The target is a Streptomyces molybdopterin-dependent oxidoreductase, or possibly one domain of it: MESRYQRSQAAEEVVFDCATSGPQQHRFEGPLLREVVLDAHPLFDVRRRKDRSRFVLAVSGGDGHRTVLAWAEIDADFGDAPVLLATRLDGRDLDTAGSRLVVPVDRCGARYVSAITHVWVGGWPVPA

The starting design is a 64-residue minibinder: QKSPEELAEEGYTLKDSPYKEKYFVLAVAIFKNGEVIAELIFPKQSDKEKWVKAFEEADKKRRQ

Here is the predicted structure of the unmutated complex.
Amino acid sequence: MESRYQRSQAAEEVVFDCATSGPQQHRFEGPLLREVVLDAHPLFDVRRRKDRSRFVLAVSGGDGHRTVLAWAEIDADFGDAPVLLATRLDGRDLDTAGSRLVVPVDRCGARYVSAITHVWVGGWPVPA
Amino acid sequence: QKSPEELAEEGYTLKDSPYKEKYFVLAVAIFKNGEVIAELIFPKQSDKEKWVKAFEEADKKRRQ
């Protein structure tokens, strides 16, 4: 049985610049990263905006590609960006290629981490 | 970002998310000195199993 994240809940059509391939236009499907994180019962107090705003998501890919998002970029009370942990690309499953981070607000593709292995969730400063 | 091997070598510990049974969630919590410091969320069960296996193997070697 696949994870509940493979039950895609959103779709985003994106246009971004790729340094090697030029302009790209794609349709990605998958759960919203915000919902994935909230389902994991994150360490922040969901009722306290100031607590939520100090949190960071670090996304790691199997090829060593890494990027970060502030939690506030995707929180509905803040940036509300529809960032996906995508499981489908242009109608095709990403089972073999692995899940893809999709950041629709970005003009370039540098944060579109491929073959995601995990997402680290933690606050600043790190608890003692 | 520290690797599972590095975390194990530095004495961090893992636990499954305390809400695993209530929610179908692929996550572990990372602890240092009894305090939770972060969570790792995995896209698939196989990603979680691979990461946790690497951690556990390194932790076993550290303890000898």

The site centers on the target strand from Thr117 to Gly122, flanked by helical residues around Asp39 and a loop bearing His41 and Leu43. The binder's third strand pairs with it through backbone hydrogen bonds to target Val119 and Val121. All structures and outcomes here are computed, not measured, and every change is in the binder.

## Trial 1

What does F24G do to the starting design?

Prediction: It is favored by the calculation and becomes the running best. Binder loop residue Phe24 rests against target Arg4, which glycine only grazes. Binder Leu26 now meets Arg4 instead, and binder Phe42 gains a backbone hydrogen bond to target Tyr5. A more flexible loop may let other residues settle.

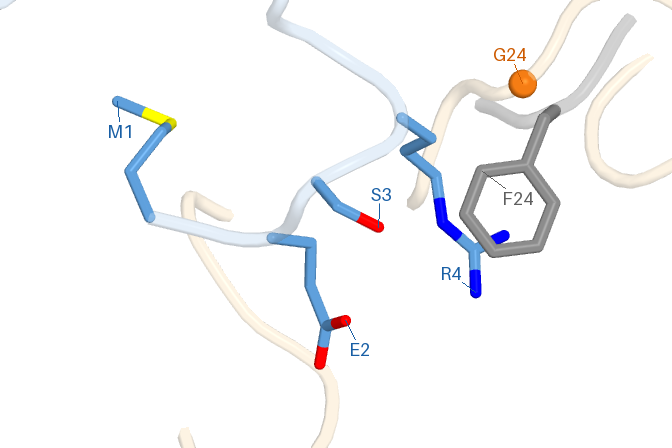
F24G near target Arg4, with the old side chain gray, the new one orange and target residues blue. Here and below, any dashes link polar atoms that lie close in one sampled model; some don't hold up in repeat predictions, and the text doesn't count them.

## Trial 2

How do E21Q, L26D and E39Q fare together?

Prediction: The set is predicted to boost binding and is carried forward. On the pairing strand, binder Gln39 keeps its backbone link to target Val121, meets Leu43 and adds hydrogen bonds to the target backbone at Ala40 and His41. Its amide can donate such bonds, unlike glutamate. Binder Gln21 brushes the target helix, while Asp26 loses the leucine's contacts. No change can be credited alone.

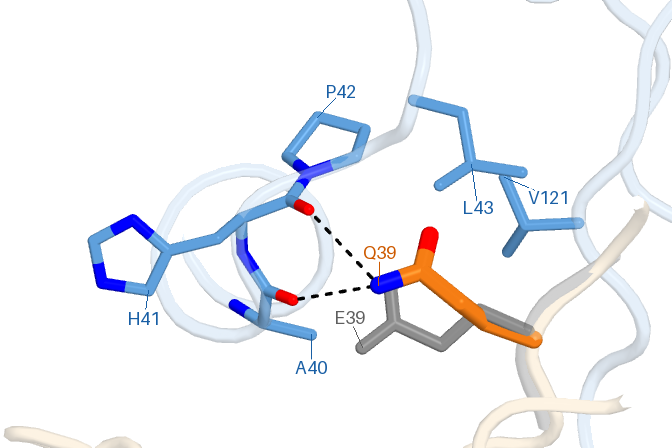
E39Q beside target Ala40, His41, Leu43 and Val121.

## Trial 3

What follows from Y19E, K22G and I41Y?

Prediction: The calculation disfavors them. In the binder loop, Glu19 loses target His41, and Gly22 loses both packing and a backbone hydrogen bond with target Asp39. Binder Tyr41 keeps the isoleucine's partners, so the loop losses are a plausible cause, though its bulk could also matter.

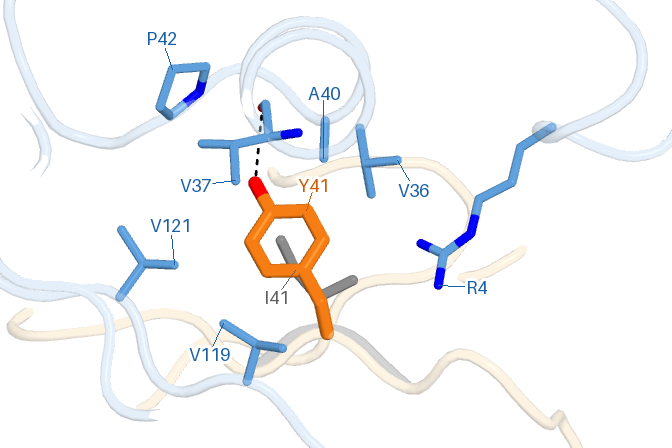
I41Y among target Val37, Ala40, Val119 and Val121.

## Trial 4

What if I41Y comes with Y23N?

Prediction: This pair is predicted to diminish binding. Binder Tyr23 spreads across target Ser8, Pro31, Glu35, Val36 and Asp39, whereas the small, polar asparagine reaches only target Tyr5. Uncovering that patch probably hurts, but binder Tyr41, again with unchanged partners, may share the cost.

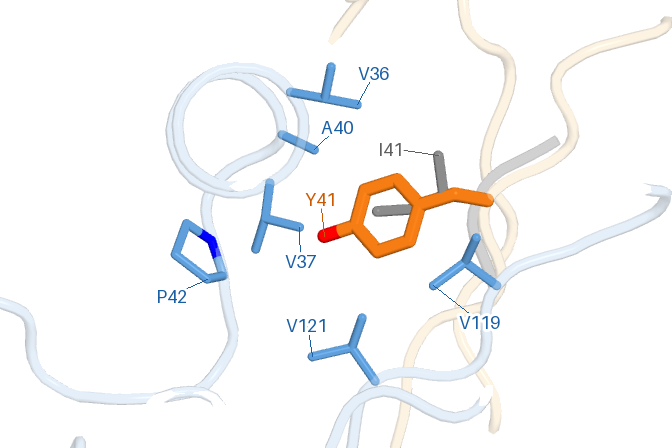
I41Y with target Val36, Val37, Ala40 and Val121.

## Trial 5

How do Q21M and I37A compare with the running best?

Prediction: They are predicted to be harmless but bring no gain, and are not kept. Binder Met21 lies more fully against target Asp39 and Ala40, and binder Ala37 still reaches target Pro127. Either both effects are small or they cancel.

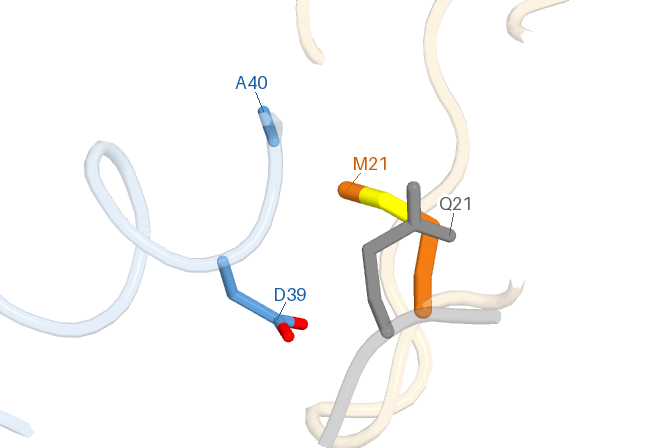
Q21M beside target Asp39 and Ala40.

## Trial 6

What comes of Y23F, V25L and I41M?

Prediction: The calculation is indifferent, so the running best stands. Binder Phe23 covers the tyrosine's patch, Leu25 reaches beyond target Val36 to Tyr5 and Leu85, and binder Met41 preserves the strand pairing. These positions seem to tolerate other hydrophobic side chains, at least in combination.

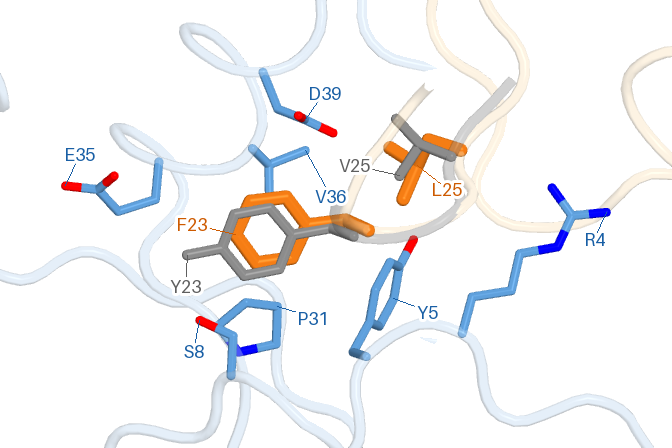
Y23F and V25L near target Tyr5, Pro31, Val36 and Asp39.

## Trial 7

What is the effect of K22Y with W51S?

Prediction: They are predicted to be very harmful. Binder Tyr22 loses the backbone hydrogen bond to target Asp39, and binder Ser51 gives up a faint contact with target His118. Removing a large tryptophan from the second helix might also weaken the binder's own core.

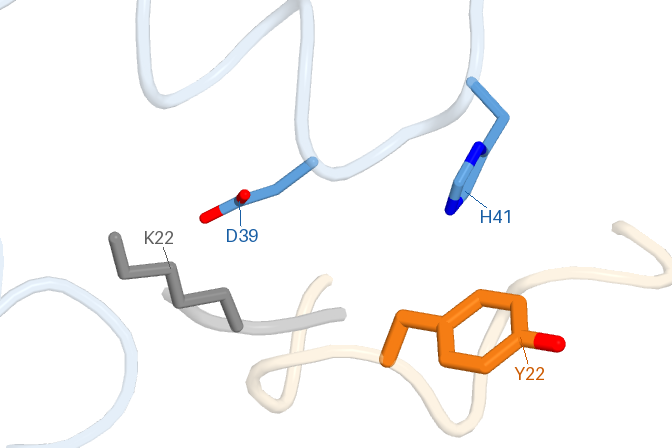
K22Y near target Asp39 and His41, with the old binder laid onto the new pose.

## Trial 8

Does P43M matter?

Prediction: It comes out about level and is set aside. Just past the pairing strand, binder Pro43 touches target Ile116. Methionine adds target Met1, Leu85 and Thr117, including a backbone hydrogen bond to Thr117. The contacts do not explain why this brings no benefit.

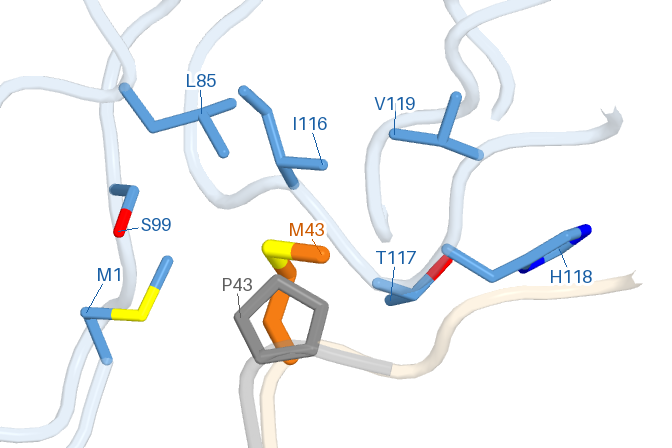
P43M among target Met1, Leu85, Ile116 and Thr117.

## Trial 9

What about G24N?

Prediction: The change is predicted to be harmless, without improving on glycine, which stays. Neither binder residue holds a lasting target contact. This suggests that the earlier gain came from removing phenylalanine more than from a need for glycine.

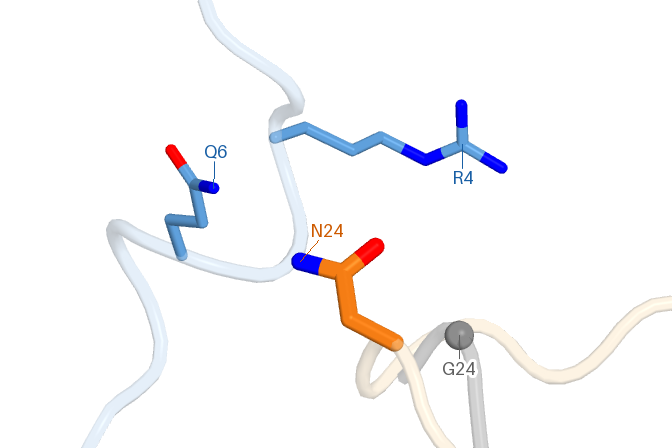
G24N near target Arg4 and Gln6.

## Trial 10

How does the design respond to F42T?

Prediction: Binding is predicted to diminish sharply. Binder Thr42 still touches target His118, but binder Lys22 loses its bond to target Asp39, and binder Tyr23 leaves target Ser8 and Pro31. Threonine suits strands but lacks a broad aromatic face, which may be what seats the binder here.

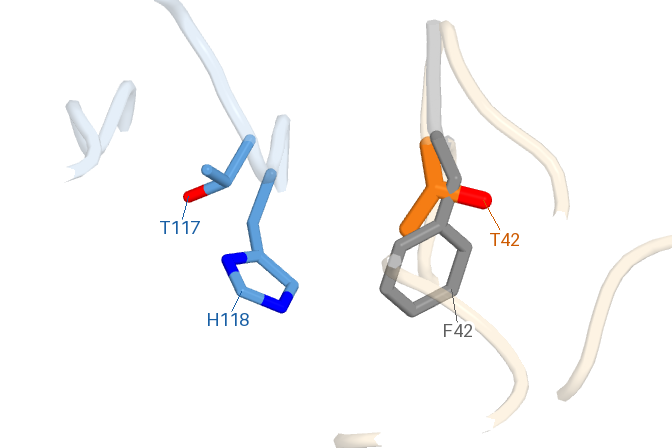
F42T beside target Thr117 and His118.

## Trial 11

What does A27F do?

Prediction: The calculation has no clear preference, and the running best remains. On the binder's second strand, phenylalanine turns a glancing contact with target Ala40 into real packing. There appears to be room for bulk, but little reward for a ring.

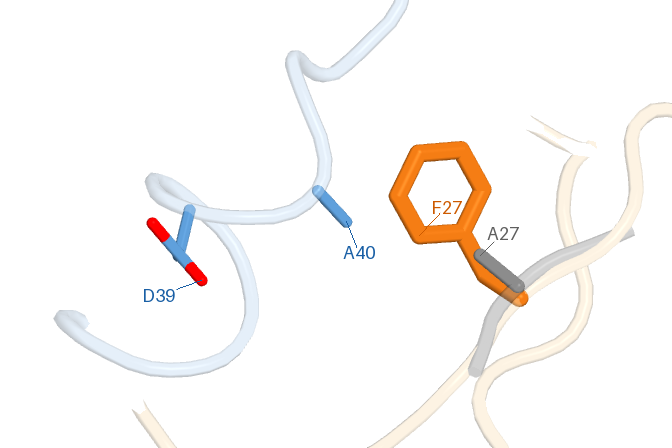
A27F next to target Asp39 and Ala40.

## Trial 12

Where do Y19S and P43K lead?

Prediction: Together they are disfavored by the calculation. Binder Lys43 gains hydrogen bonds to target Ser99 and the Thr117 backbone, but binder Ser19 scarcely reaches target His41. Losing the tyrosine's ring against the histidine may outweigh the new bonds.

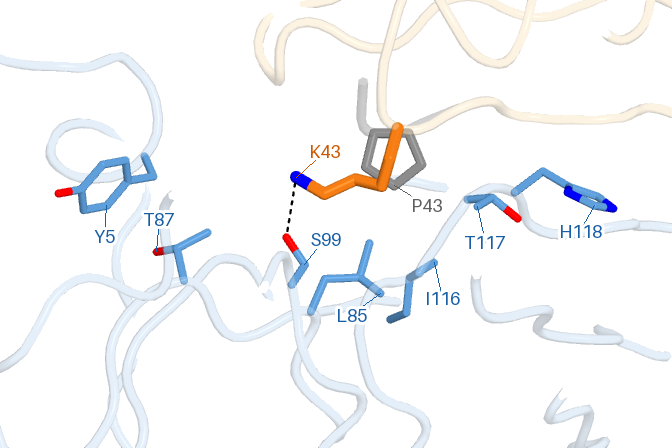
P43K near target Ser99, Ile116 and Thr117.

## Trial 13

What happens with K22E, G24D and L40A?

Prediction: The trio is predicted to be harmful. Binder Glu22 lets go of target Asp39, plausibly through repulsion between like charges, and binder Asp24 finds no stable partner. On the pairing strand, binder Ala40 is too short to cover target Trp120 as leucine does. Either loss could contribute.

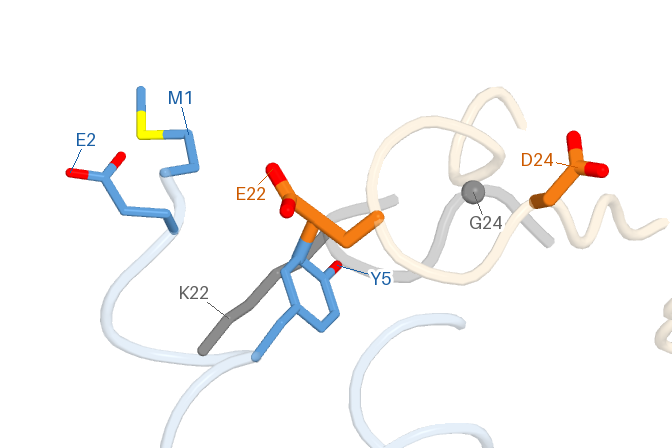
K22E and G24D with target Met1, Glu2 and Tyr5, the old binder overlaid on the new pose.

## Trial 14

How do F42Q, K44V and Q45M perform?

Prediction: They are strongly disfavored by the calculation, and the binder cannot be placed reliably. Beforehand, binder Phe42 lies against target His118, Lys44 skims the target loop around Thr96, and binder Gln45 has no regular partner. Given F42T, loss of the ring is the likeliest cause.

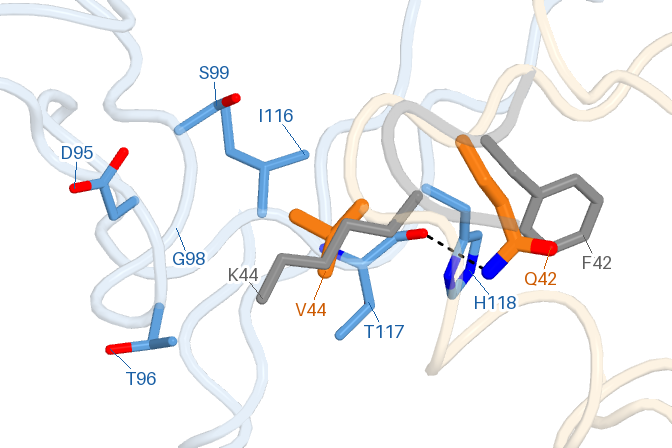
F42Q and K44V with target Asp95, Thr96 and His118.

## Trial 15

And L40A, F42Y and Q45M?

Prediction: These are predicted to diminish binding greatly, again leaving the binding arrangement uncertain. They alter binder Leu40 and Phe42, which cover target Trp120 and His118 on one face of the paired strands. Tyrosine retains a ring, but the effect of its hydroxyl cannot be separated from the other changes.

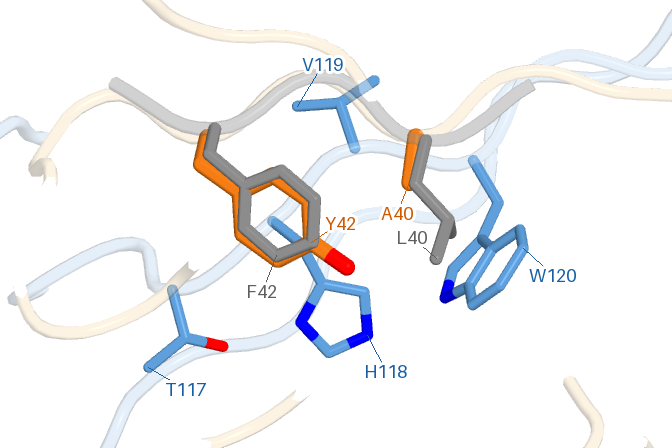
F42Y and L40A with target His118 and Trp120.

## Trial 16

What do Y23L and A27V do together?

Prediction: The calculation strongly favors them, making this the running best. Binder Leu23 trades target Ser8 and Pro31 for Tyr5, stays on the target helix and adds a backbone hydrogen bond to its Asp39. Binder Val27 settles against target Ala40, and its branched shape may also steady the binder's strand. Their separate shares are unknown.

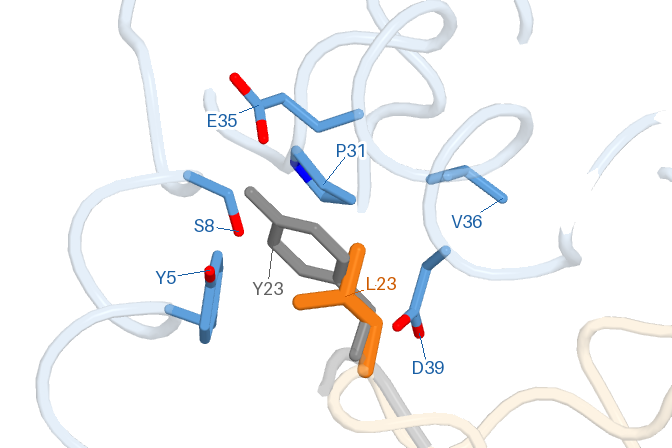
Y23L among target Tyr5, Glu35, Val36 and Asp39.

## Trial 17

What results from L23Y with V36A?

Prediction: The pair is predicted to be helpful and is kept. Binder Tyr23 regains target Ser8 and Pro31 but gives up the bond to target Asp39. Binder Ala36 touches target Leu43, as valine does. Since the changes come together, this does not show that tyrosine beats leucine.

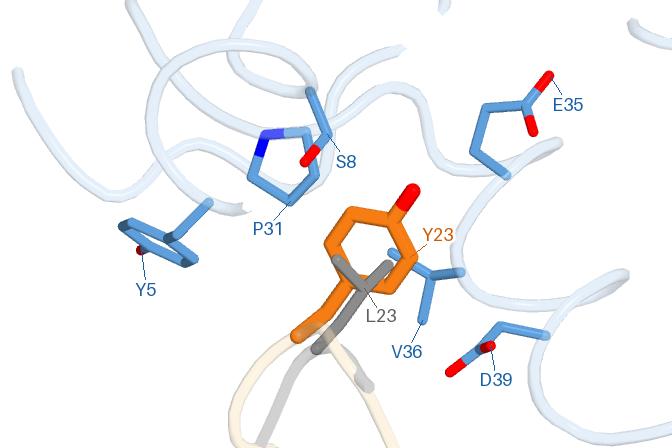
L23Y among target Ser8, Pro31, Val36 and Asp39.

## Trial 18

How do Y19E and Q39E fare?

Prediction: They are predicted to diminish binding. Binder Glu19 loses target His41, while binder Glu39 keeps the strand pairing but cannot donate hydrogen bonds to the backbone of target Ala40 and His41. This corner seems poorly suited to added negative charge.

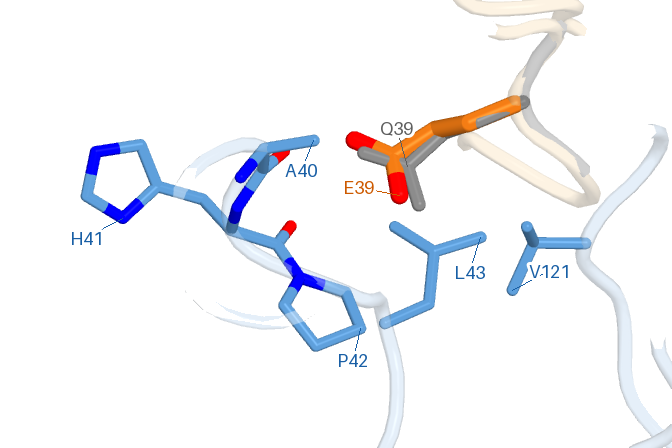
Q39E beside target Ala40, His41 and Leu43.

## Trial 19

What does Y23N do alone?

Prediction: It is disfavored by the calculation. Binder Asn23 abandons the tyrosine's patch around target Pro31 and Val36 and touches only target Arg7. This supports the inference that the position needs a sizable nonpolar surface.

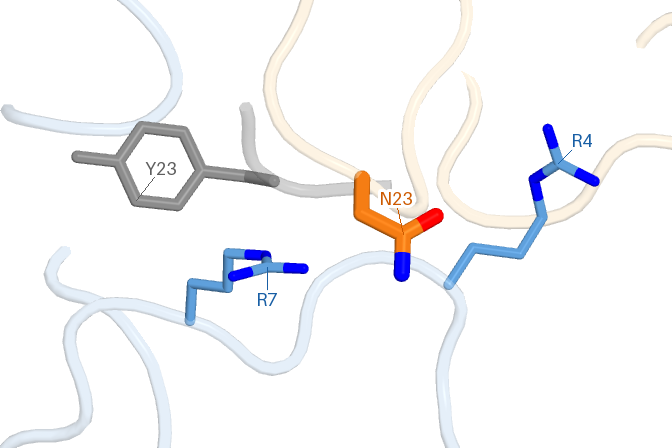
Y23N near target Arg4 and Arg7, with the old binder superimposed on the new pose.

## What this target wants

The overall best comes from trial 17, carries E21Q, F24G, L26D, A27V, V36A and E39Q, and is strongly favored over the start by the calculation: QKSPEELAEEGYTLKDSPYKQKYGVDVVAIFKNGEAIAQLIFPKQSDKEKWVKAFEEADKKRRQ

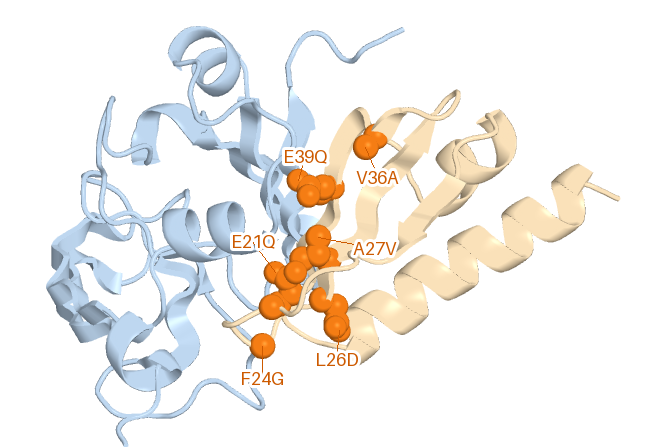
The final complex, with the target pale blue, the binder pale orange and side chains that differ from the start as orange spheres.

The predictions favor a binder strand paired with target Val119 and Val121. Along it, they prefer phenylalanine at binder position 42 against target His118 and, on evidence from combined changes, leucine at 40 against target Trp120, an aliphatic side chain at 41, and glutamine at 39 to bond with the target backbone.

In the binder loop, they favor Tyr19 against target His41, Lys22 against target Asp39, an aromatic residue or leucine at 23, and a small residue at 24. Binder Val27 and Ala36 are favored together, though neither is tested alone.

The predictions argue against replacing binder Phe42 with a polar residue, putting asparagine at 23, or using glutamate at 19, 22 or 39, although the glutamates are only compared alongside other changes. Extra contacts alone, as with binder Met43 or Phe27, bring no predicted gain in binding.